# Minibinder design against a clostridial sigma-70 region 2 protein

The target is an RNA polymerase sigma-70 region 2 domain-containing protein from Clostridia, and the sequence used may be just one domain of it. The site lies mainly on helices and loops in its C-terminal half, where hydrophobic and aromatic side chains sit among lysines.

Target sequence: MDAIYKKYCKCVYNFLYKLTNDIELSEELTQETFYTAIKKINTLNKKESIRTWLYQIAKNKWKDYLKKSKKANIDLDENTAENLVANYDIEEDMIAKDNIIEFYKKIHMLDIDTREIIYLKIIRNFTFKEISQILGKNEEWARTKFYRGKLKLKESLKDEK

The starting binder has 63 residues, forming two helices joined by a loop.

Starting sequence: NEEKKRLEKELKEVKKAQIDYMISLFHISIKKDLSNEIYDAIYQEAKDIFDKKIEEIEKLIEQ

Here is the predicted structure of the unmutated complex.
């Protein structure tokens, strides 16, 4: 969790400062955001990037602060707060169970090399260098196959809308 | 011994969380048409965080 703090502390602070316009409050809410993130690391894995997840926690800490200080005298409208978060948000609940099954079906229709590269990258979390060593190919080949497969999946999902 | 069992359970949960996150990230990056550069940056950030957490737990189990 120390690495998350070092990597994201500044952007979380800047986000909160834009909401609070208060240095000390922003520092306090930043610390509370990362403390909550430590306790909720297992919620990260479902829907969101780390940056988006941290911003949602920070936004909730800001809302909790407003409730404690009675109604906030600063009437920050919801559109302004949501616009600040939206630059880094991934929409919640992107994957319903039926959507994930259809997604795996599309992956299954890819050529064998591309399926294997996606499996190694996404499920096993190997780097392209490691994948190239496993498959006996060069790194650029593995990278090209991966992103070409990603493009094919995008086209397939577009057709099913 | 009981602490070791708790740590092994936590390790399994973190590894499962990593897989679920990486699948979701891959799927979202396609549906939202994230650039490859943005996808790579998010993937690497998440990998570093999960790898560090996993390594930390594994080290505690070995003690």
């Amino acid at each position: 969790m120390d690495a998350i703090y070092k990597k994201y502390c500044k952007c979380v602070y800047n986000f909160l400062y834009k909401l609070t316009n208060d240095i000390e409050l922003s520092e306090e809410l930043t610390q509370e955001t990362f403390y909550t993130a430590i306790k909720k690391i297992n919620t990260l894995n479902k829907k969101e990037s780390i940056r988006t997840w941290l911003y949602q926690i920070a936004k909730n800490k800001w809302k909790d602060y407003l409730k404690k200080s009675k109604k906030a005298n600063i009437d920050l409208d919801e559109n302004t707060a949501e616009n600040l978060v939206a630059n880094y948000d991934i929409e919640e609940d992107m994957i319903a169970k039926d959507n994930i099954i259809e997604f795996y079906k599309k992956i299954h229709m890819l050529d064998i090399d591309t399926r294997e590269i996606i499996y190694l990258k996404i499920i096993r979390n190997f780097t392209f260098k490691e994948i190239s060593q496993i498959l006996g190919k060069n790194e650029e080949w593995a990278r090209t196959k991966f992103y070409r497969g990603k493009l094919k999946l995008k086209e397939s999902l577009k057709d099913e809308k | 011994n009981e602490e070791k069992k708790r740590l092994e359970k936590e390790l399994k949960e973190v590894k499962k969380a990593q897989i679920d996150y990486m699948i979701s990230l891959f799927h979202i990056s396609i549906k939202k048409d994230l650039s490859n550069e943005i996808y790579d940056a998010i993937y690497q950030e998440a990998k570093d965080i999960f790898d560090k957490k996993i390594e930390e737990i594994e080290k505690l189990i070995e003690q």

At the outset, F26 on the binder's first helix lies among target F103, I118, I122, F146, K150 and L153. Loop residue D33 forms a salt bridge with target K154, and the second helix runs past target Y147, K121 and N125.

All structures and effects described here come from computation, not from experiment. Each step mutates the parent sequence, meaning the best design up to that point.

## 1. I23V

I23V is predicted to be harmless. In the first helix, I23 rests against target I123, whereas valine, one carbon smaller, only grazes target I100, Y104, I122 and I123. The binder moves a little and its H27 reaches target N99, which may offset the looser fit. With no gain, the parent sequence stays.

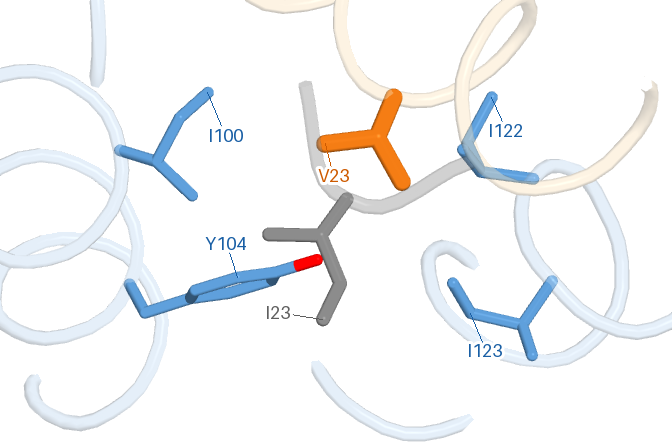
I23V near target I100, Y104, I122 and I123, with the old side chain in gray, the new one in orange and target residues in blue. Each close-up shows one of several predicted models, with close polar atoms joined by dashes; some don't hold up in repeat predictions, and the text doesn't count them.

## 2. Y39K/Y43W/K52M

The predicted effect of Y39K/Y43W/K52M is strongly negative, and the set is discarded. All three positions are in the second helix. In the parent sequence, Y39 lies against target F146 and K150, Y43 contacts target K121 and hydrogen-bonds to its backbone, and K52 has no regular partner.

The variant cannot be placed reliably on the target. Swapping an aromatic ring for a positive charge beside target K150 is a plausible cause, but no mutation is isolated here.

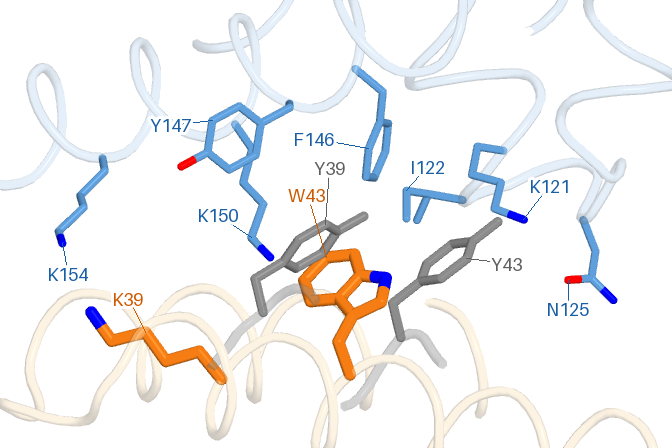
Y43W and Y39K with target residues including K121, N125, F146 and K150.

## 3. S24N

Predicted affinity is essentially unchanged by S24N, which is not kept. Neither serine nor asparagine makes a lasting target contact from this first-helix position, so an exchange of small polar groups probably has little to act on. A modest repositioning brings binder Y21 against target I38, without net benefit.

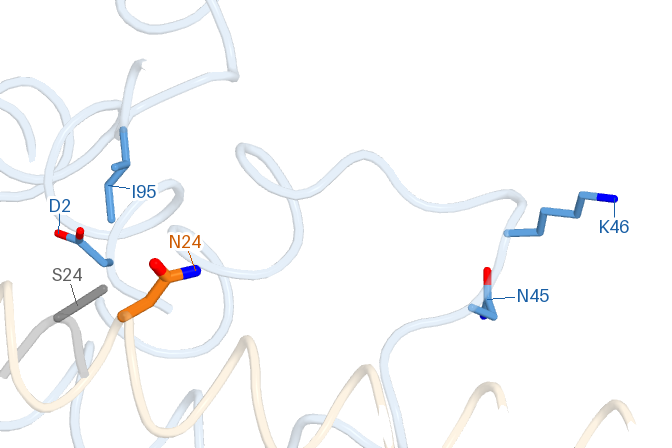
S24N with target D2, N45, K46 and I95.

## 4. K16S/I23L/K31E

Together, K16S/I23L/K31E are predicted to be harmless, and the parent sequence stands. In the first helix, position 16 is free of the target before and after, and E31 gives up the faint contact of K31 with target L157. As the binder adjusts, L23 keeps the contact with target I123 and adds Y104 and I122. Taken with step 1, this suggests that the hydrophobic patch accepts several aliphatic shapes.

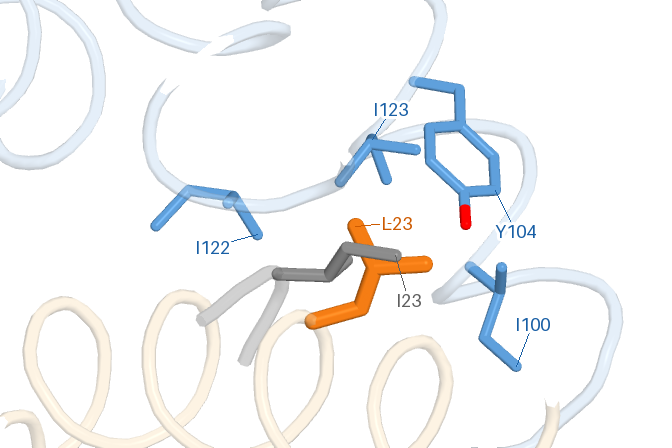
I23L beside target I100, Y104, I122 and I123.

## 5. F26Y

F26Y leaves predicted binding about where it was and is not adopted. Tyrosine contacts the same target residues as phenylalanine: F103, I118, I122, F146, K150 and L153. The pocket apparently accommodates a hydroxyl on the ring.

With a small movement of the binder, the hydrogen bond to target K150 passes from S29 to N36. Binder I23 also reaches target I100, and binder I30 reaches target L157.

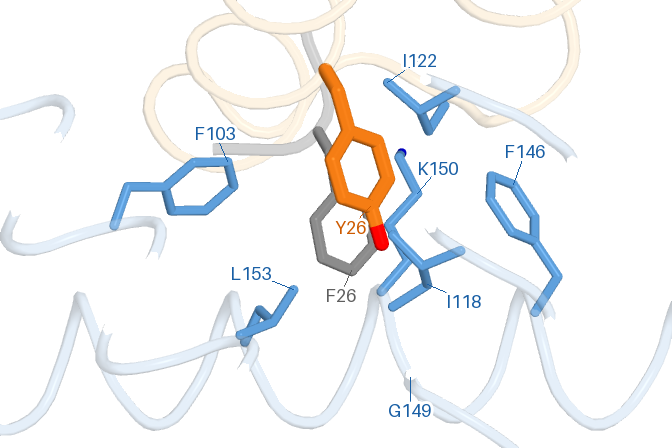
F26Y among target residues including F103, I118, I122, F146, K150 and L153.

## 6. N36E

N36E is predicted to improve binding, and the variant becomes the parent sequence. Near the start of the second helix, N36 lies against target Y147, but the glutamate has no consistent partner, so its own contacts do not explain the gain.

The binder settles differently, with I23 now against target I100, F103 and Y119. It loses the contacts of Q18 with target N125 and M22 with target I122, as well as the S29 hydrogen bond to target K150. The benefit may be indirect, coming from this new seating.

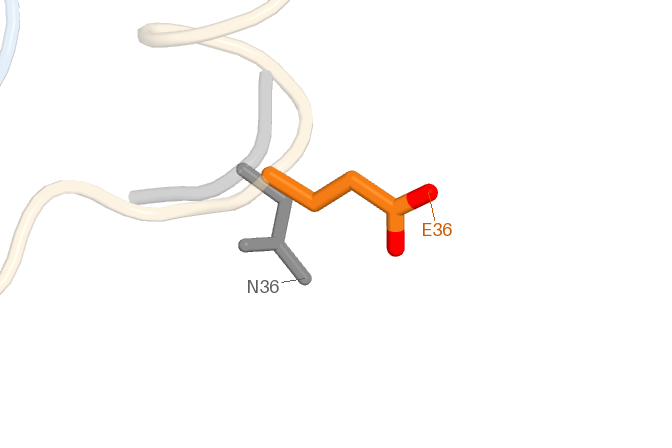
N36E, with the old binder superposed on the new pose and no target residue near enough to draw.

## 7. Y39N/Y43F/E45K

Predicted affinity decreases with Y39N/Y43F/E45K, so these second-helix mutations are dropped. The binder takes up another orientation, in which position 39 trades a marginal contact with target I122 for one with target K150. F43 still touches target I122 but lacks the hydroxyl for the backbone hydrogen bond that Y43 makes there, and it loses target N125. Reversing the charge at 45 removes a salt bridge with target R51. Either lost polar interaction could contribute, though the effects cannot be separated.

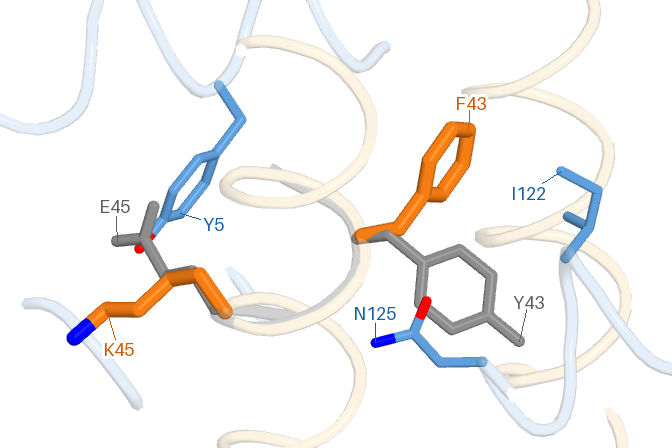
E45K and Y43F with target Y5, I122 and N125, the old binder superposed on the new pose.

## 8. L34G

L34G is predicted to destabilize the complex severely and is rejected. L34, in the loop, only brushes target I90, while glycine makes no persistent contact and the binder docks in a different way. So small a contact hardly accounts for so large a loss. Leucine may instead help shape the turn between the helices, which glycine would make more flexible.

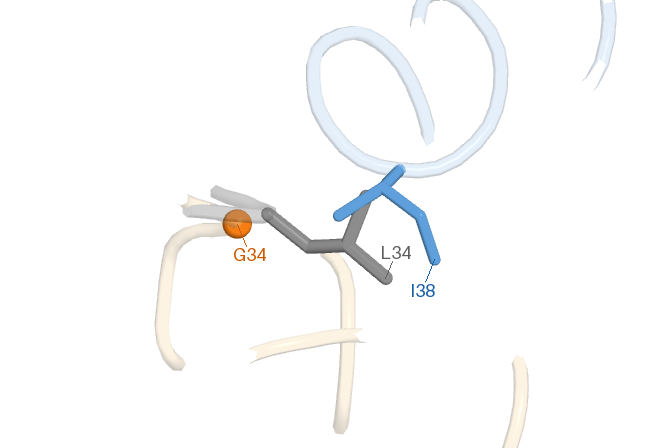
L34G with target I38, the old binder overlaid on the new pose.

## 9. I19L

The predicted effect of I19L is negative, so the parent sequence keeps its isoleucine. Both side chains reach from the first helix to target I123, and the binder is somewhat displaced. The contacts offer no clear explanation. Leucine branches farther from the backbone than isoleucine, and that shape may fit less well here.

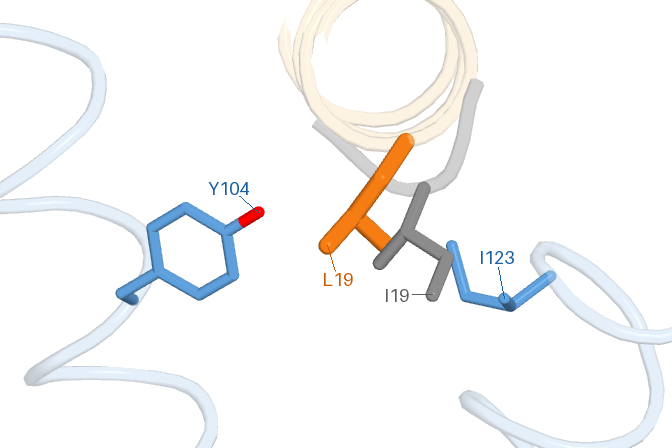
I19L next to target Y104 and I123.

## 10. F26Q

F26Q is predicted to impair binding greatly and is not carried forward. F26 occupies the pocket formed by target F103, I118, I122, F146, K150 and L153, and with glutamine no dependable binding mode emerges. Since tyrosine is tolerated in step 5, the likely requirement is a broad aromatic ring, which a flexible polar amide cannot replace.

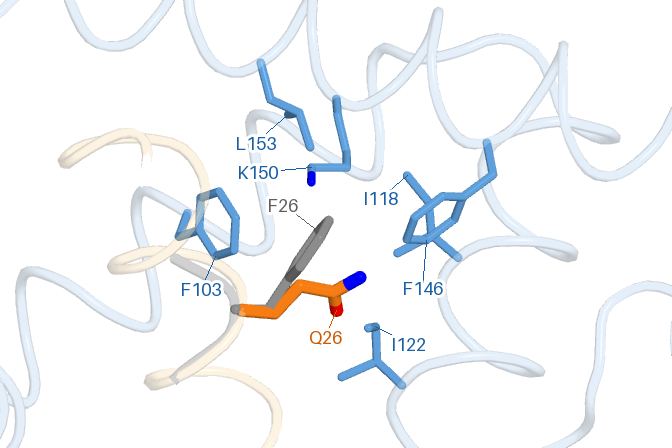
F26Q laid onto the earlier design's pose, with target F103, I118, I122, F146, K150 and L153.

## 11. H27N

With H27N, predicted affinity increases, making this the new parent sequence. Next to F26 in the first helix, H27 lies against target F103 and L157. The smaller asparagine leaves both and only just reaches target K106, and the binder adopts a different orientation.

That light contact seems insufficient to explain the gain. Removing the ring may let the helix sit more favorably. In the new arrangement, binder K16 meets target I95 and A96, and binder Q18 hydrogen-bonds to target N125.

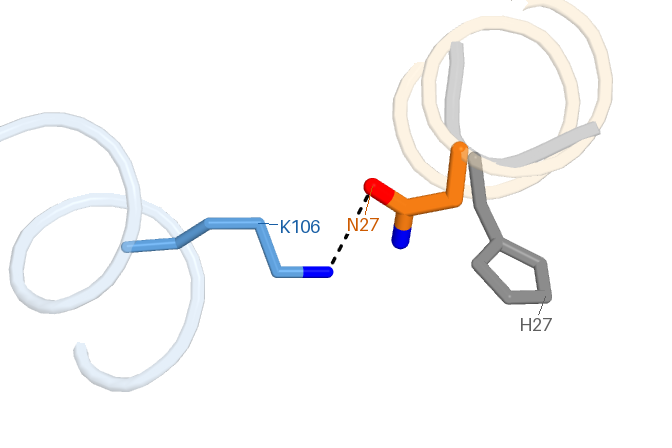
H27N near target K106, with the old binder superposed on the new pose.

## 12. E36D

E36D is predicted to be harmless but no better, so glutamate stays. In the current parent sequence, E36 touches target Y147. The shorter aspartate keeps that contact and adds a salt bridge with target K150, while binder I30 gains target L157. Salt bridges at an interface edge compete with water, which may be why this one brings no evident advantage.

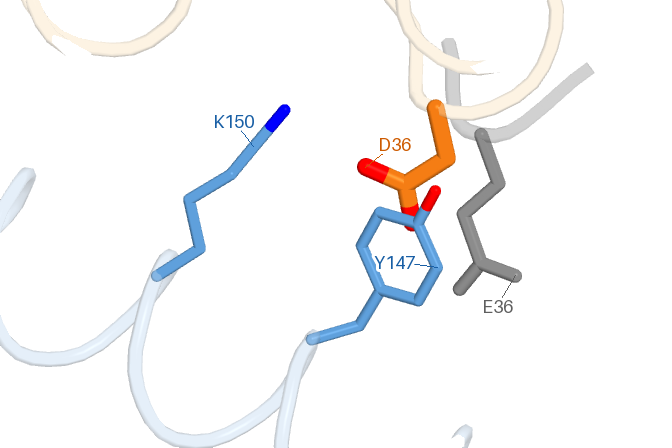
E36D with target Y147 and K150.

## 13. K16Q/Q18M/D20E

The combination K16Q/Q18M/D20E is predicted to be very harmful and is set aside. Along the first helix, Q16 loses the lysine's contacts with target I95 and A96 and merely skims target I100. M18 stays against target N125 but cannot make the glutamine's hydrogen bond. E20 gives up the D20 hydrogen bond to target N99 and is only in slight contact with target A96.

The binder also slips, breaking the salt bridge between its E58 and target K7. These losses probably add up, but their shares are unknown.

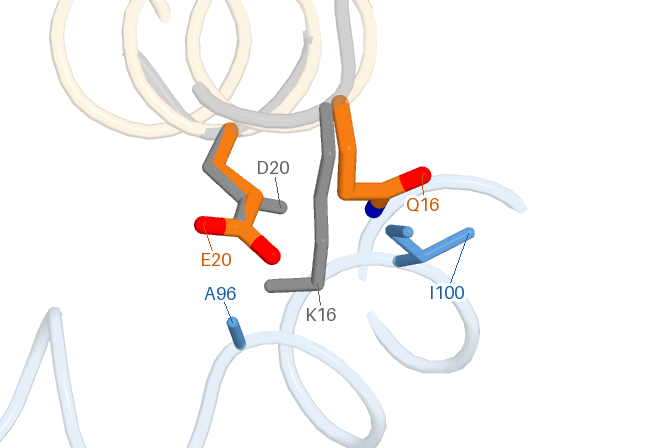
D20E and K16Q with target A96 and I100, the old binder overlaid on the new pose.

## 14. K16Q

On its own, K16Q is predicted to impair binding, and it is not retained. Glutamine finds no stable partner in place of target I95 and A96. Binder M22 gains target I122, but the Q18 hydrogen bond to target N125 and the E58 salt bridge to target K7 both disappear as the binder moves.

The long aliphatic part of lysine probably helps hold this orientation, which would explain why it is dispensable in step 4, where it has no contact. The loss is smaller than in step 13, suggesting that Q18M, D20E or both add to the damage there.

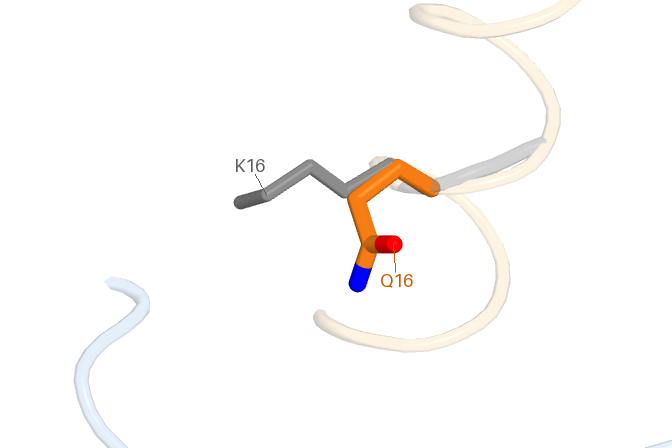
K16Q, with the old binder laid onto the new pose and no target residue within drawing range.

## 15. I19T/D20E/E58W

I19T/D20E/E58W is predicted to stabilize the complex, and all three mutations enter the parent sequence. In the first helix, threonine keeps isoleucine's branching near the backbone but is smaller, and it contacts target I95 instead of A96 and I100. E20 again exchanges the hydrogen bond to target N99 for a glancing contact with target A96.

In the second helix, W58 lies against target K7, whose aliphatic stem can suit an indole ring, and binder E55 takes over the salt bridge to that lysine. Binder K16 loses target A96, and binder I23 loses target N99. No single mutation can be credited, although D20E is evidently tolerable in this company.

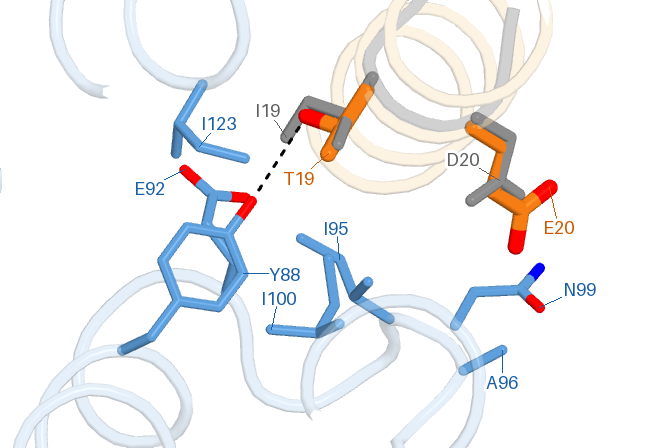
I19T and D20E among target residues including I95, A96, N99 and I100.

## 16. F26Q

In the updated parent sequence, F26Q again has a strongly negative predicted effect and is discarded. F26 still sits among target F103, I118, I122, F146, K150 and L153, and the glutamine variant again lacks a credible docked structure. The intervening gains do not appear to relieve the dependence on this ring.

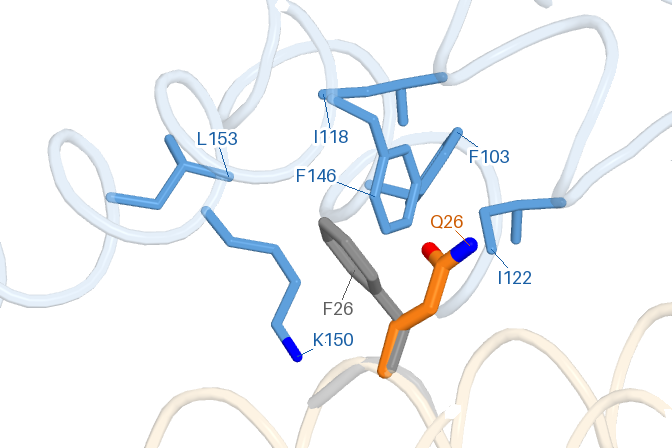
F26Q placed on the earlier design's pose, surrounded by target F103, I118, I122, F146, K150 and L153.

## 17. D33E/E36F/Y43W

The net predicted effect of D33E/E36F/Y43W is neutral, leaving the parent sequence in place. In the loop, E33 keeps the salt bridge to target K154 but not the close packing. F36 extends from target Y147 to F128, R143 and F146. W43 retains the contact and backbone hydrogen bond with target K121, loses the hydrogen bond to the target F126 backbone, and lies against target N125, F126 and T127.

Binder D40 gains a salt bridge with target K121, while binder Y39 leaves target Y147. The added aromatic surface may simply balance the losses. Tolerance of W43 here suggests that it is not the sole cause of the result in step 2.

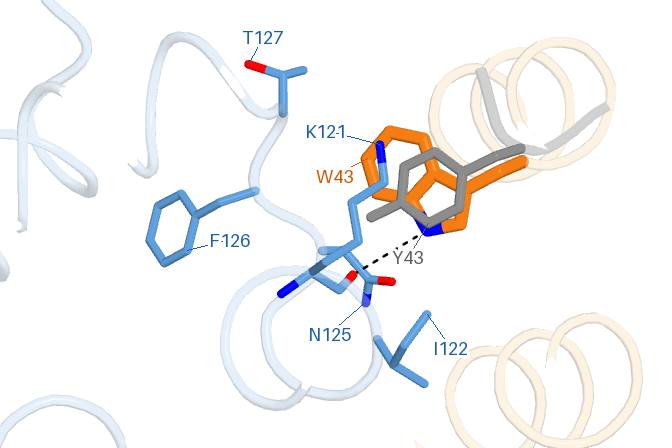
Y43W beside target K121, I122, N125, F126 and T127.

## 18. D33E

D33E alone is predicted to be harmless, and it is not taken up. Both acids lie against target K154 and form a salt bridge with it, so the loop seems able to absorb the extra methylene. Elsewhere, binder K16 comes near the like charge of target K97, with no apparent net cost.

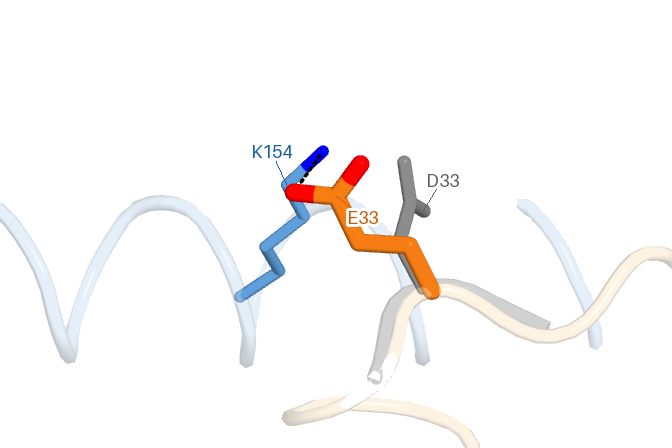
D33E with target K154.

## 19. E36G

Predicted affinity holds about level with E36G, so the parent sequence is kept. The glutamate's side-chain contact with target Y147 gives way to a hydrogen bond from the glycine backbone to the same residue. That glycine performs comparably supports the inference that the gain in step 6 does not rest on a specific glutamate interaction.

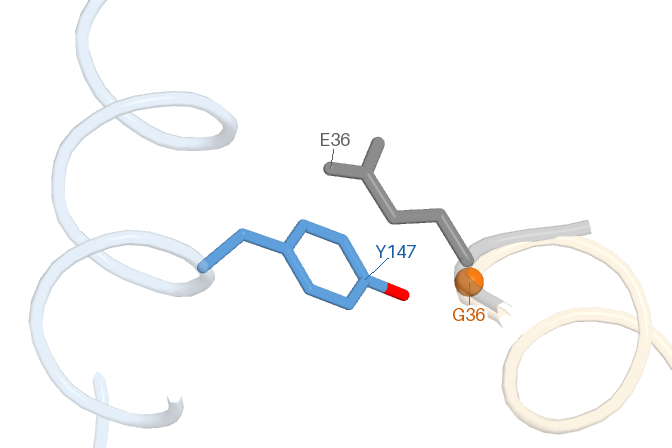
E36G next to target Y147.

## The resulting design and what the target favors

The best design comes from step 15 and carries I19T/D20E/H27N/N36E/E58W. It is predicted to bind far better than the starting sequence, with a confidently modelled interface.

Final sequence: NEEKKRLEKELKEVKKAQTEYMISLFNISIKKDLSEEIYDAIYQEAKDIFDKKIEEIWKLIEQ

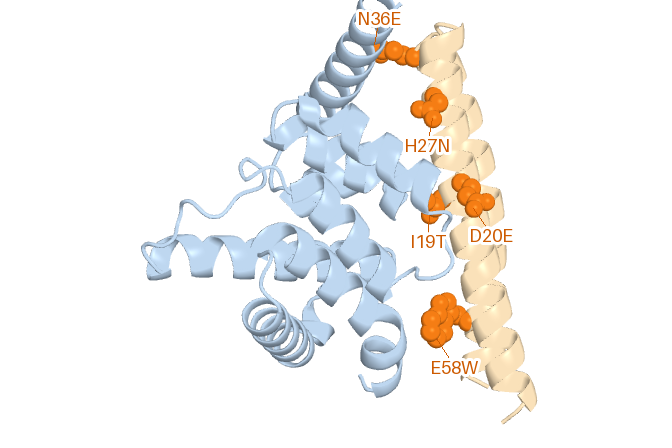
The final complex, with the target in pale blue, the binder in pale orange and side chains that differ from the start as orange spheres.

Above all, the predictions favor an aromatic ring at binder position 26, phenylalanine or tyrosine, in the pocket of target F103, I118, I122, F146, K150 and L153. Aliphatic residues flank it, with I23 against target F103 and I123, and I30 against target L153 and K154. At 27, asparagine is preferred to histidine, and in the final model it hydrogen-bonds to target K106. Earlier in that helix, the favored arrangement has K16 against target M94 and I95, T19 against target I95, and Q18 hydrogen-bonded to target N125.

In the loop, either acid at 33 serves target K154. Along the second helix, the model places Y39 against target F146 and Y147, D40 with target R143 and Y147, and E55 and W58 at target K7. Position 43 appears to suit an aromatic hydrogen-bond donor facing the target K121 backbone, though it is varied only in combinations. Position 36 is permissive, and extra contacts there bring no predicted gain.

The predictions argue against glutamine at 26, glycine at 34 and, in the orientations tested, leucine at 19 and glutamine at 16. Replacing Y39 with a polar or positive residue also merits caution, since both combinations that do so are predicted to impair binding.